# Editing a nanobody against a HicB family antitoxin

The surface this nanobody covers is a helix with neighbouring strands and loops, where acidic side chains lie beside hydrophobic ones. It belongs to a HicB family antitoxin of a type II toxin-antitoxin system from the Terrabacteria group.

Target sequence: MKTKTREAKTLKDYLKFQYPITLYPEIEGGYTVEIKELPGCITQGETLEEALEMIEDAKTAWITVNLELGNPIPLPSTERKYSGRFVVRLPSTLHQQLAEEAERNGVSLNQMVSTLLAERHGKNSRL

Starting nanobody: QVQLVESGGGLVRTGGSLRLSCAASGSTSLILAMKWYRQAPGLQREWIATITRSGSTHYASSVEGRFTGSRENEETVYLYLNNLEPEDTAVYYCEVQLFGTLESYWGQGTQVTVSS

Backbone model:
């Protein structure tokens, strides 16, 4: 009986992450503040110090509610790591064409796809 | 939805003190802050104090040192008005700021009158 108990992240775990915050100074005074990566996590304060405190409270409430509902909680962009691995869904005919081309060229499908992506990306970067 | 009731206003002499109360009811969202404002006749409404969910307090410079906010519980806060001056005469309003919205909910206010 293999475990079902991979440790799920808790509120404390999420509070350790540093989500970027966005402040909008208001012309008439005060600040609107949000965490864009946590959709709907938005509040306001009359001073900068108040707004910064309010958004931390809103973050805690946002994460608490979404944990209780079982919704996925995004990690902040600063915590994302790119392994170089991802899944692509392709039309079956394109998948076949790429696999046959890779075989003809004596390379793996993965190597062929990586080369094509790098070539296309390099062309766009020059523009 | 949420209802706010301010109380504790009244007539006091210069140098006197009052305690204002604000009680929220009917909210289905978390209260992130309860705030105090005042409006004197002919003037714009002025923010004076915020009591946050974490219990921190923030004050406008015009009242800092004389007014003290405190939280009794998640739905009730107080504002202690000390060393009152005639310029403090105003209707005092409570506002609640809820999680998940920027909409503000206000009470009807309580009158504070400071006589010389």
């Amino acid at each position: 009986m293999k475990t079902k108990t991979r440790e799920a992240k808790t509120l404390k775990d999420y509070l350790k992450f540093q989500y970027p915050i966005t402040l909008y100074p208001e012309i008439e005074g005060g600040y609107t503040v949000e965490i864009k990566e946590l959709p709907g996590c938005i509040t306001q304060g009359e001073t900068l110090e108040e707004a910064l405190e309010m958004i931390e409270d809103a973050k805690t409430a946002w994460i608490t509610v979404n944990l209780e509902l079982g919704n996925p909680i995004p990690l902040p962009s600063t915590e994302r790591k790119y392994s170089g691995r991802f899944v692509v869904r392709l039309p079956s005919t394109l998948h076949q064409q790429l696999a046959e081309e890779a075989e003809r060229n004596g390379v793996s499908l993965n190597q062929m796809v990586s080369t094509l992506l790098a070539e296309r990306h390099g062309k766009n970067s020059r523009l | 939805q949420v209802q706010l009731v301010e109380s504790g206003g009244g007539l006091v002499r210069t140098g006197g003190s009052l305690r204002l109360s604000c009680a929220a009811s009917g909210s289905t969202s978390l209260i992130l802050a309860m705030k105090w404002y005042r409006q004197a006749p002919g003037l714009q409404r002025e923010w004076i104090a915020t009591i946050t969910r974490s219990g921190s307090t923030h004050y406008a410079s015009s009242v800092e040192g004389r007014f003290t906010g405190s939280r009794e519980n998640e739905e009730t806060v107080y504002l202690y008005l000390n060393n009152l001056e005639p310029e403090d005469t105003a209707v005092y309003y409570c506002e609640v700021q809820l999680f998940g919205t920027l909409e503000s909910y206000w009470g009807q206010g309580t009158q504070v009158t400071v006589s010389s």

Residues are numbered sequentially along each chain, not by an antibody scheme. All structures and binding effects here are computed predictions, not laboratory measurements.

At the start, the binder's CDR1 loop meets target Glu46, Glu50 and the helix around Met54. CDR2 hydrogen-bonds to target Glu50 and Glu53, while CDR3 spans helix and strand. Each trial edits the best binder so far, called the incumbent.

## Trial 1: Leu32 to Ile

What is the binding verdict on Leu32 to Ile, in CDR1? Unfavourable: predicted binding is far weaker. Leucine rests against target Met54, Asp57 and Ala58, whereas the isoleucine variant cannot be placed reliably. Branching next to the backbone may fit poorly here, but there are no new contacts to confirm that. The starting design remains the incumbent.

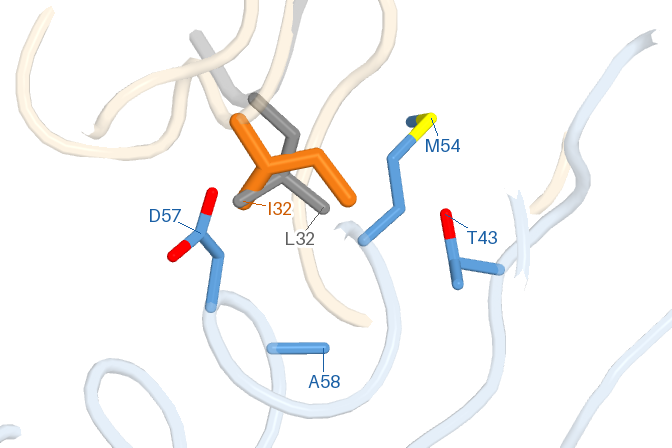
Leu32 to Ile, with the old side chain gray, the new one orange, and target Thr43, Met54, Asp57 and Ala58 blue. In every panel, a dashed line is a polar contact in that particular model; the discussion ignores those that don't recur across predictions.

## Trial 2: Leu32 to Gln and Thr52 to Arg

Do Leu32 to Gln and Thr52 to Arg bring stronger binding than the incumbent's? Yes, stronger binding is predicted. Gln32 still touches target Met54 and adds hydrogen bonds to its backbone and to target Thr43. In CDR2, Arg52 replaces threonine's hydrogen bond to target Glu53 with salt bridges to Glu53 and Asp57.

Elsewhere, binder Gln97 gains a bond to the backbone of target Gln44, binder Ser56 loses its bond to target Glu53, and binder Phe99 trades contact with target Trp62 for Asp57. Both edits plausibly suit their polar partners, though neither can be credited alone. Both carry forward.

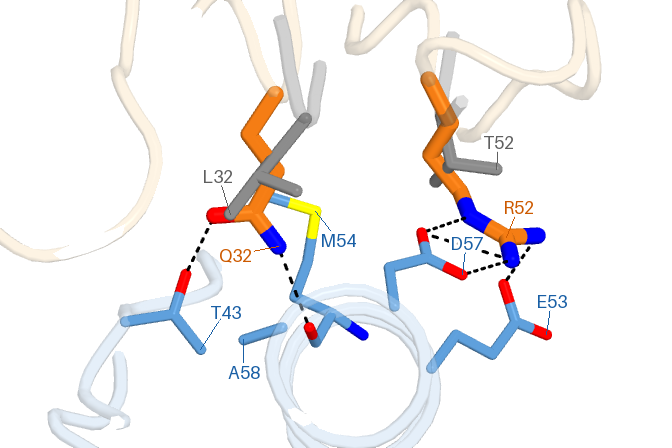
Leu32 to Gln and Thr52 to Arg, with target Thr43, Glu53, Met54, Asp57 and Ala58.

## Trial 3: Arg52 to His

Is Arg52 to His better than the incumbent, worse, or the same? Worse, in the prediction. Histidine lies against target Glu53 and Met54 but makes neither salt bridge, although binder Ser56 regains its hydrogen bond. A shorter, mostly neutral side chain probably serves this acidic patch less well. Arg52 stays.

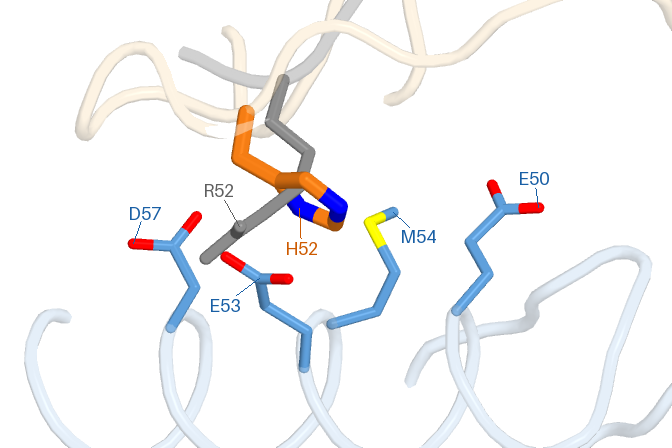
Arg52 to His, with target Glu50, Glu53, Met54 and Asp57.

## Trial 4: Arg52 to Gln and Phe99 to Ser

Before we order Arg52 to Gln with Phe99 to Ser, does the pair hurt binding? Yes, predicted binding suffers greatly. Gln52 touches target Met54 and forms no salt bridges. In CDR3, Phe99 covers target Asp57, Ala58 and Ala61, while serine only grazes Ala61. A new hydrogen bond from binder Gln32 to target Asp57 apparently cannot offset losing both charge and ring. Neither edit is kept.

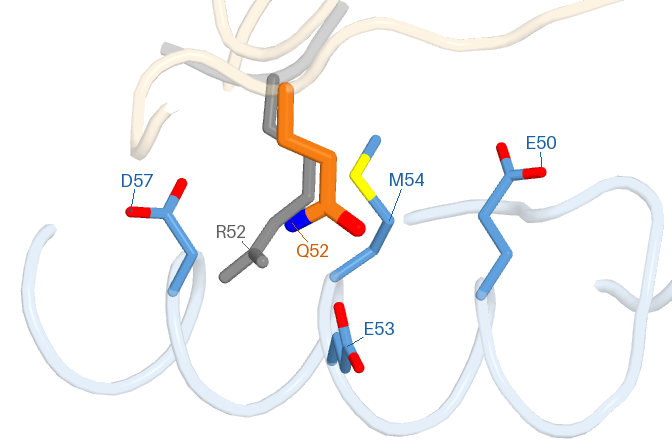
Arg52 to Gln, with target Glu50, Glu53, Met54 and Asp57.

## Trial 5: Gly100 to Glu and Thr101 to Ile

Is it true, as a colleague might suggest, that Gly100 to Glu with Thr101 to Ile binds more poorly? Yes, far more poorly, by prediction. In CDR3, Glu100 only brushes target Gly40 and Ile42, as glycine does. Ile101 loses threonine's faint touch on target Ile42, and binder Leu102 leaves target Thr32. These small changes hardly explain the drop, though extra negative charge near an acidic target may contribute. The incumbent stands.

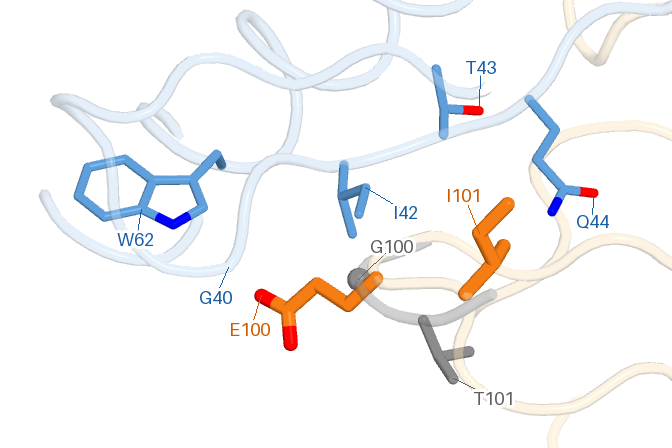
Gly100 to Glu and Thr101 to Ile, with target Gly40, Ile42, Thr43, Gln44 and Trp62.

## Trial 6: Leu102 to Tyr

What is the verdict on Leu102 to Tyr, in CDR3? Unfavourable, with weaker modelled binding. Leucine sits against Thr32, Ile42 and Thr43 on the target's strands, and tyrosine keeps only Ile42. The larger, flat ring seems to match this surface less well, so Leu102 stays.

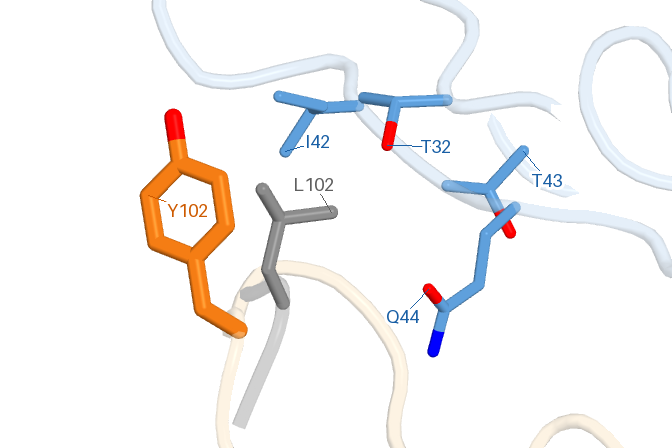
Leu102 to Tyr, with target Thr32, Ile42, Thr43 and Gln44.

## Trial 7: Arg52 to Ala and Gly100 to Phe

How does binding fare with Arg52 to Ala and Gly100 to Phe? Favourably: it is predicted to strengthen. Ala52 gives up the salt bridges and scarcely reaches target Glu53 and Met54. Phe100, however, lies against target Ala61, Trp62 and Val65, a hydrophobic patch that glycine does not reach. Binder Ser56 recovers its bond to target Glu53, while binder Ala33 leaves target Met54.

Burying the ring may outweigh the lost salt bridges, although neither edit is tested alone. Both enter the incumbent.

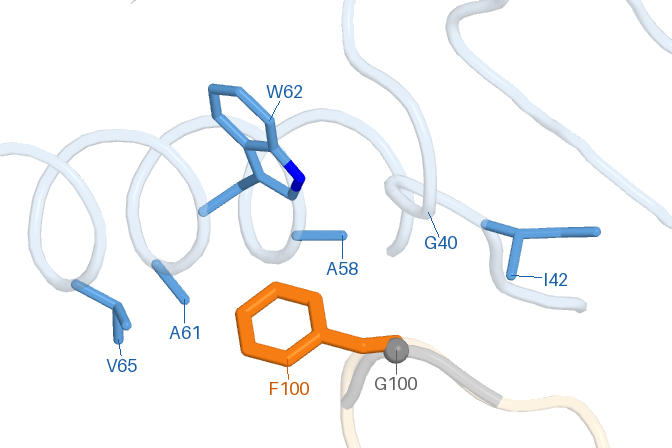
Gly100 to Phe, with target Gly40, Ile42, Ala58, Ala61, Trp62 and Val65.

## Trial 8: Gln32 to Tyr and Thr50 to Tyr

Do Gln32 to Tyr and Thr50 to Tyr strengthen binding? No, predicted binding weakens sharply. In the incumbent, Gln32 hydrogen-bonds to target Thr43 and the Met54 backbone, and Thr50 in CDR2 to target Glu50. The variant finds no dependable placement. Two bulky rings may crowd the interface, but that is conjecture, and both edits are dropped.

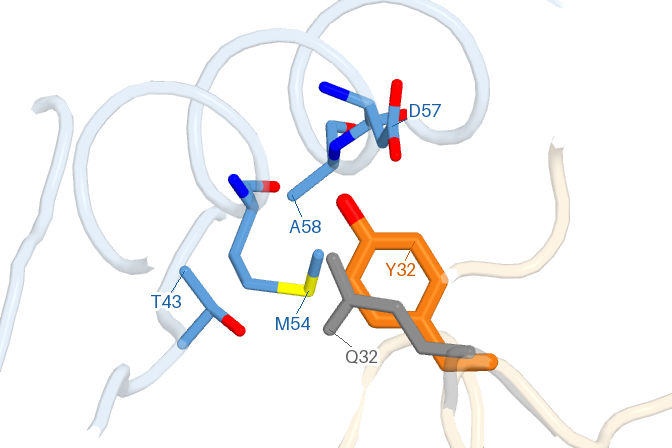
Gln32 to Tyr, with the variant laid onto the earlier design's pose beside target Thr43, Met54, Asp57 and Ala58.

## Trial 9: Gln32 to Asp and His58 to Tyr

Is Gln32 to Asp with His58 to Tyr better, worse, or the same? Far worse, as modelled. Asp32 loses glutamine's hydrogen bonds and puts a negative charge beside target Asp57. In CDR2, Tyr58 preserves histidine's contacts with target Glu49, Glu50 and Glu53. Binder Ala33 regains target Met54, but binder Lys35 loses its salt bridge to target Glu46. Repulsion is a likely contributor, though it is not isolated. The incumbent is unchanged.

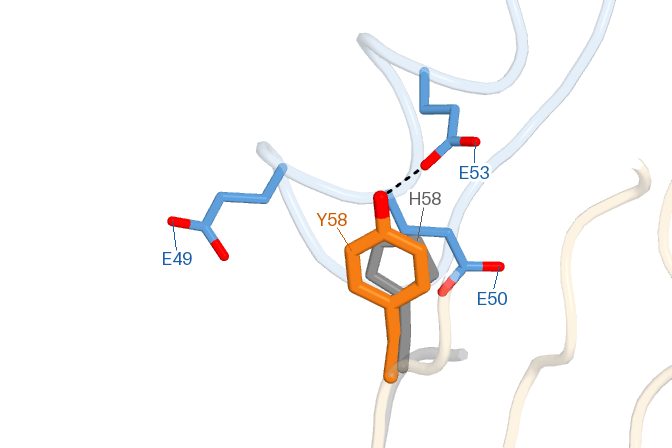
His58 to Tyr, with target Glu49, Glu50 and Glu53.

## Trial 10: Gln32 to His and Leu102 to Asn

Before Gln32 to His and Leu102 to Asn go on an order sheet, do they hurt binding? Yes, it is expected to suffer badly. His32 retains glutamine's hydrogen bonds and also presses against target Thr43 and Ala58. Asn102 makes no lasting contact where leucine covers target Thr32, Ile42 and Thr43. That suggests a cost from lost hydrophobic packing, without clearing histidine. Neither edit survives.

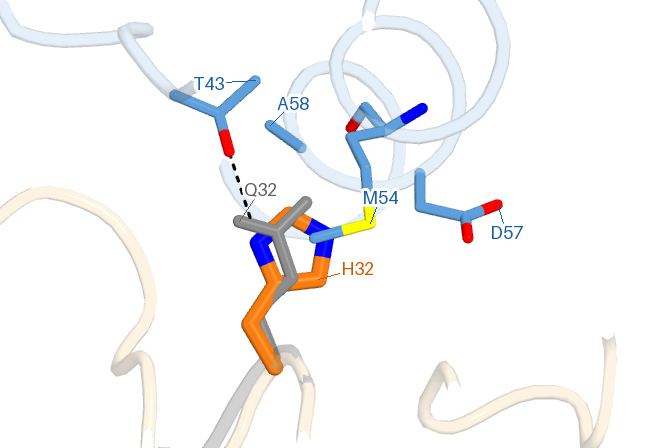
Gln32 to His, with target Thr43, Met54, Asp57 and Ala58.

## Trial 11: Phe99 to Tyr

Is it true, as a colleague might suggest, that Phe99 to Tyr binds more poorly? No, it is predicted to bind more strongly. The ring still covers target Asp57, Ala58 and Ala61, and now hydrogen-bonds to Asp57, as does binder Gln32. The added hydroxyl appears to give the carboxylate a partner without sacrificing packing. Tyr99 joins the incumbent.

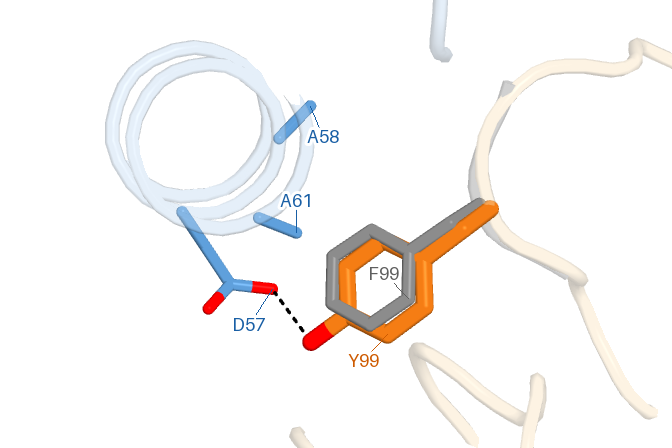
Phe99 to Tyr, with target Asp57, Ala58 and Ala61.

## Trial 12: Ser56 to Thr

What is the verdict on Ser56 to Thr, in CDR2? Neutral: predicted binding is about the same. Serine hydrogen-bonds to target Glu53, while threonine simply leans against it. Either the bond matters little or the new packing compensates. The incumbent keeps Ser56.

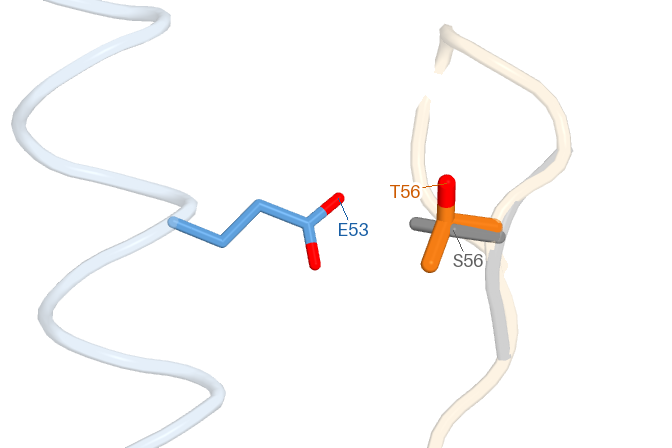
Ser56 to Thr, with target Glu53.

## Trial 13: Gln32 to Asn and Phe100 to Tyr

What is the binding verdict on Gln32 to Asn with Phe100 to Tyr? Unfavourable: computed binding is much weaker. The incumbent's Gln32 bonds to target Thr43, Asp57 and the Met54 backbone, and its Phe100 rests on target Ala61 and Trp62. The variant's placement is too uncertain to read contacts from. Asparagine may be too short, or the hydroxyl unwelcome on a hydrophobic patch. Both edits are discarded.

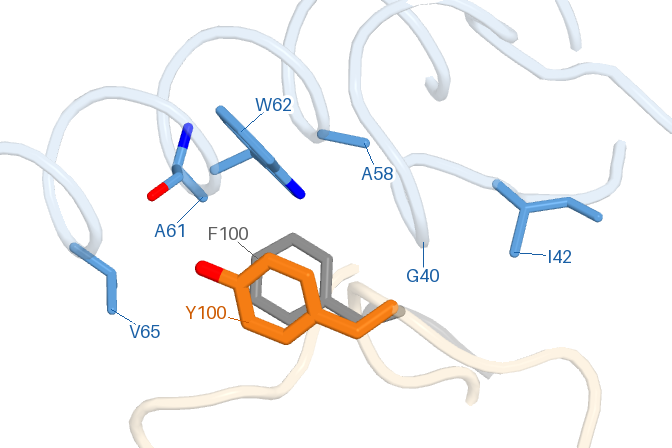
Phe100 to Tyr, with target Gly40, Ile42, Ala58, Ala61, Trp62 and Val65.

## Trial 14: Thr50 to His

Does Thr50 to His bring stronger binding? No, modelled binding weakens. Histidine keeps threonine's hydrogen bond to target Glu50 and adds contact with Met54. However, binder Lys35 loses its salt bridge to target Glu50, and binder Trp47, in the framework, leaves target Thr47. The larger side chain seems to gain contact at its neighbours' expense. Thr50 stays.

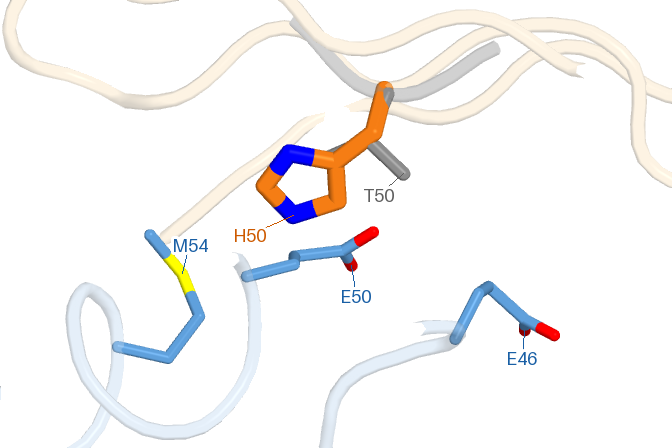
Thr50 to His, with target Glu46, Glu50 and Met54.

## Trial 15: Tyr99 to Trp and Phe100 to Ser

Is Tyr99 to Trp with Phe100 to Ser better, worse, or the same? Far worse, by prediction. The incumbent's two rings cover the target helix at Asp57, Ala58, Ala61 and Trp62, while no trustworthy complex emerges for the variant. Tryptophan lacks tyrosine's hydroxyl and serine offers little hydrophobic surface, so either could be responsible. Neither is adopted.

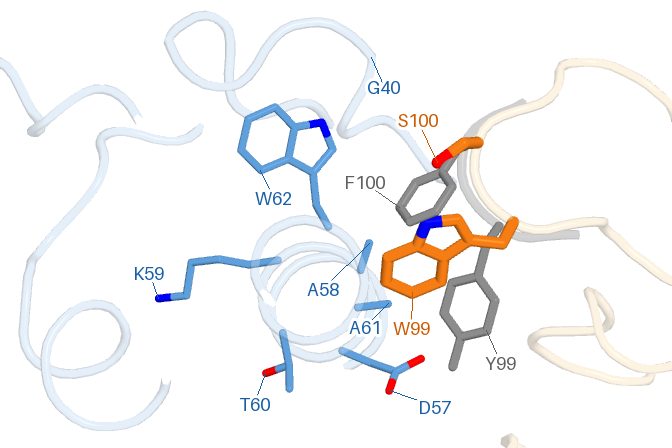
Tyr99 to Trp and Phe100 to Ser, with the variant laid onto the earlier design's pose beside target Gly40 and Asp57 through Trp62.

## Trial 16: Gln32 to Leu and Phe100 to Gly

Before we order Gln32 to Leu with Phe100 to Gly, does the pair hurt binding? Yes, predicted binding falls steeply. Restoring these starting residues removes the amide that bonds to target Thr43, Met54 and Asp57 and the ring that covers target Ala61 and Trp62. No reliable binding arrangement remains. At least one of the two appears important in this background, and the incumbent keeps both.

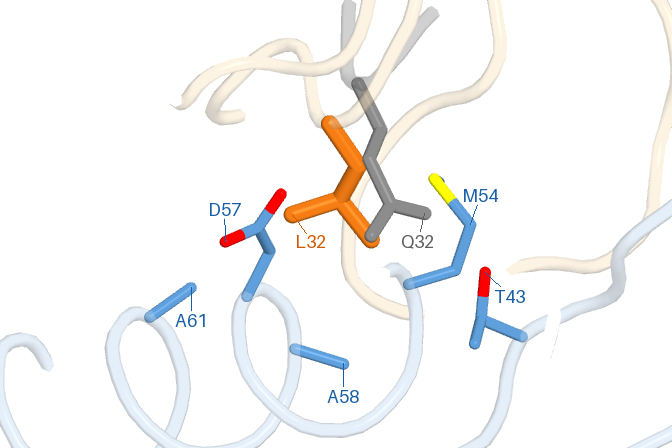
Gln32 to Leu, with target Thr43, Met54, Asp57, Ala58 and Ala61.

## Leu32 to Gln, Thr52 to Ala, Phe99 to Tyr and Gly100 to Phe together

The best design overall is the incumbent from trial 11, which differs from the start by these four edits. Its interface is confidently modelled, and it is predicted to bind far better than the starting nanobody.

Final sequence: QVQLVESGGGLVRTGGSLRLSCAASGSTSLIQAMKWYRQAPGLQREWIATIARSGSTHYASSVEGRFTGSRENEETVYLYLNNLEPEDTAVYYCEVQLYFTLESYWGQGTQVTVSS

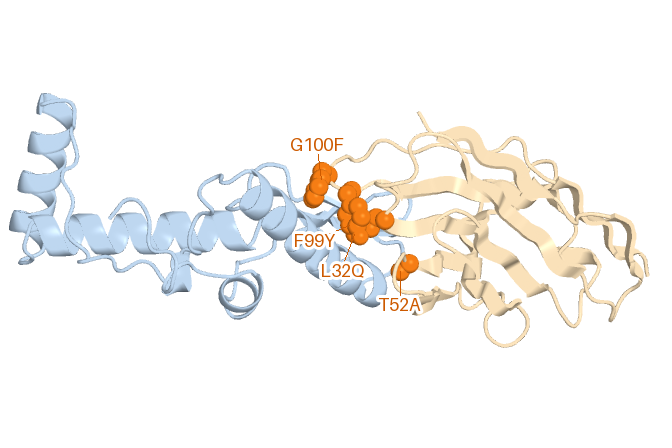
The whole final complex, with the target pale blue, the binder pale orange and side chains that differ from the start as orange spheres.

What, then, does this target want? The predictions favour aromatic rings along its helix: binder Tyr99, which also hydrogen-bonds to target Asp57, and binder Phe100 against target Ala61 and Trp62. They favour leucine at binder position 102 for the strands, and glutamine at 32 to link target Thr43 with the helix. The case for Gln32 and Phe100 rests on paired edits.

The target's glutamates are met by binder Lys35 through salt bridges and by binder Tyr37, Thr50 and His58 through hydrogen bonds, with compact threonine preferred to histidine at 50. Binder Lys35, Tyr37, Trp47 and Gln97 all make contacts but go untested. Binder position 56 accepts serine or threonine, and arginine at 52 is preferred to histidine yet dispensable when Phe100 arrives.

The predictions discourage adding acidic side chains, replacing hydrophobic contacts with small polar residues, and adding bulk that disturbs neighbouring salt bridges. They also warn that swaps as mild as leucine to isoleucine can be costly.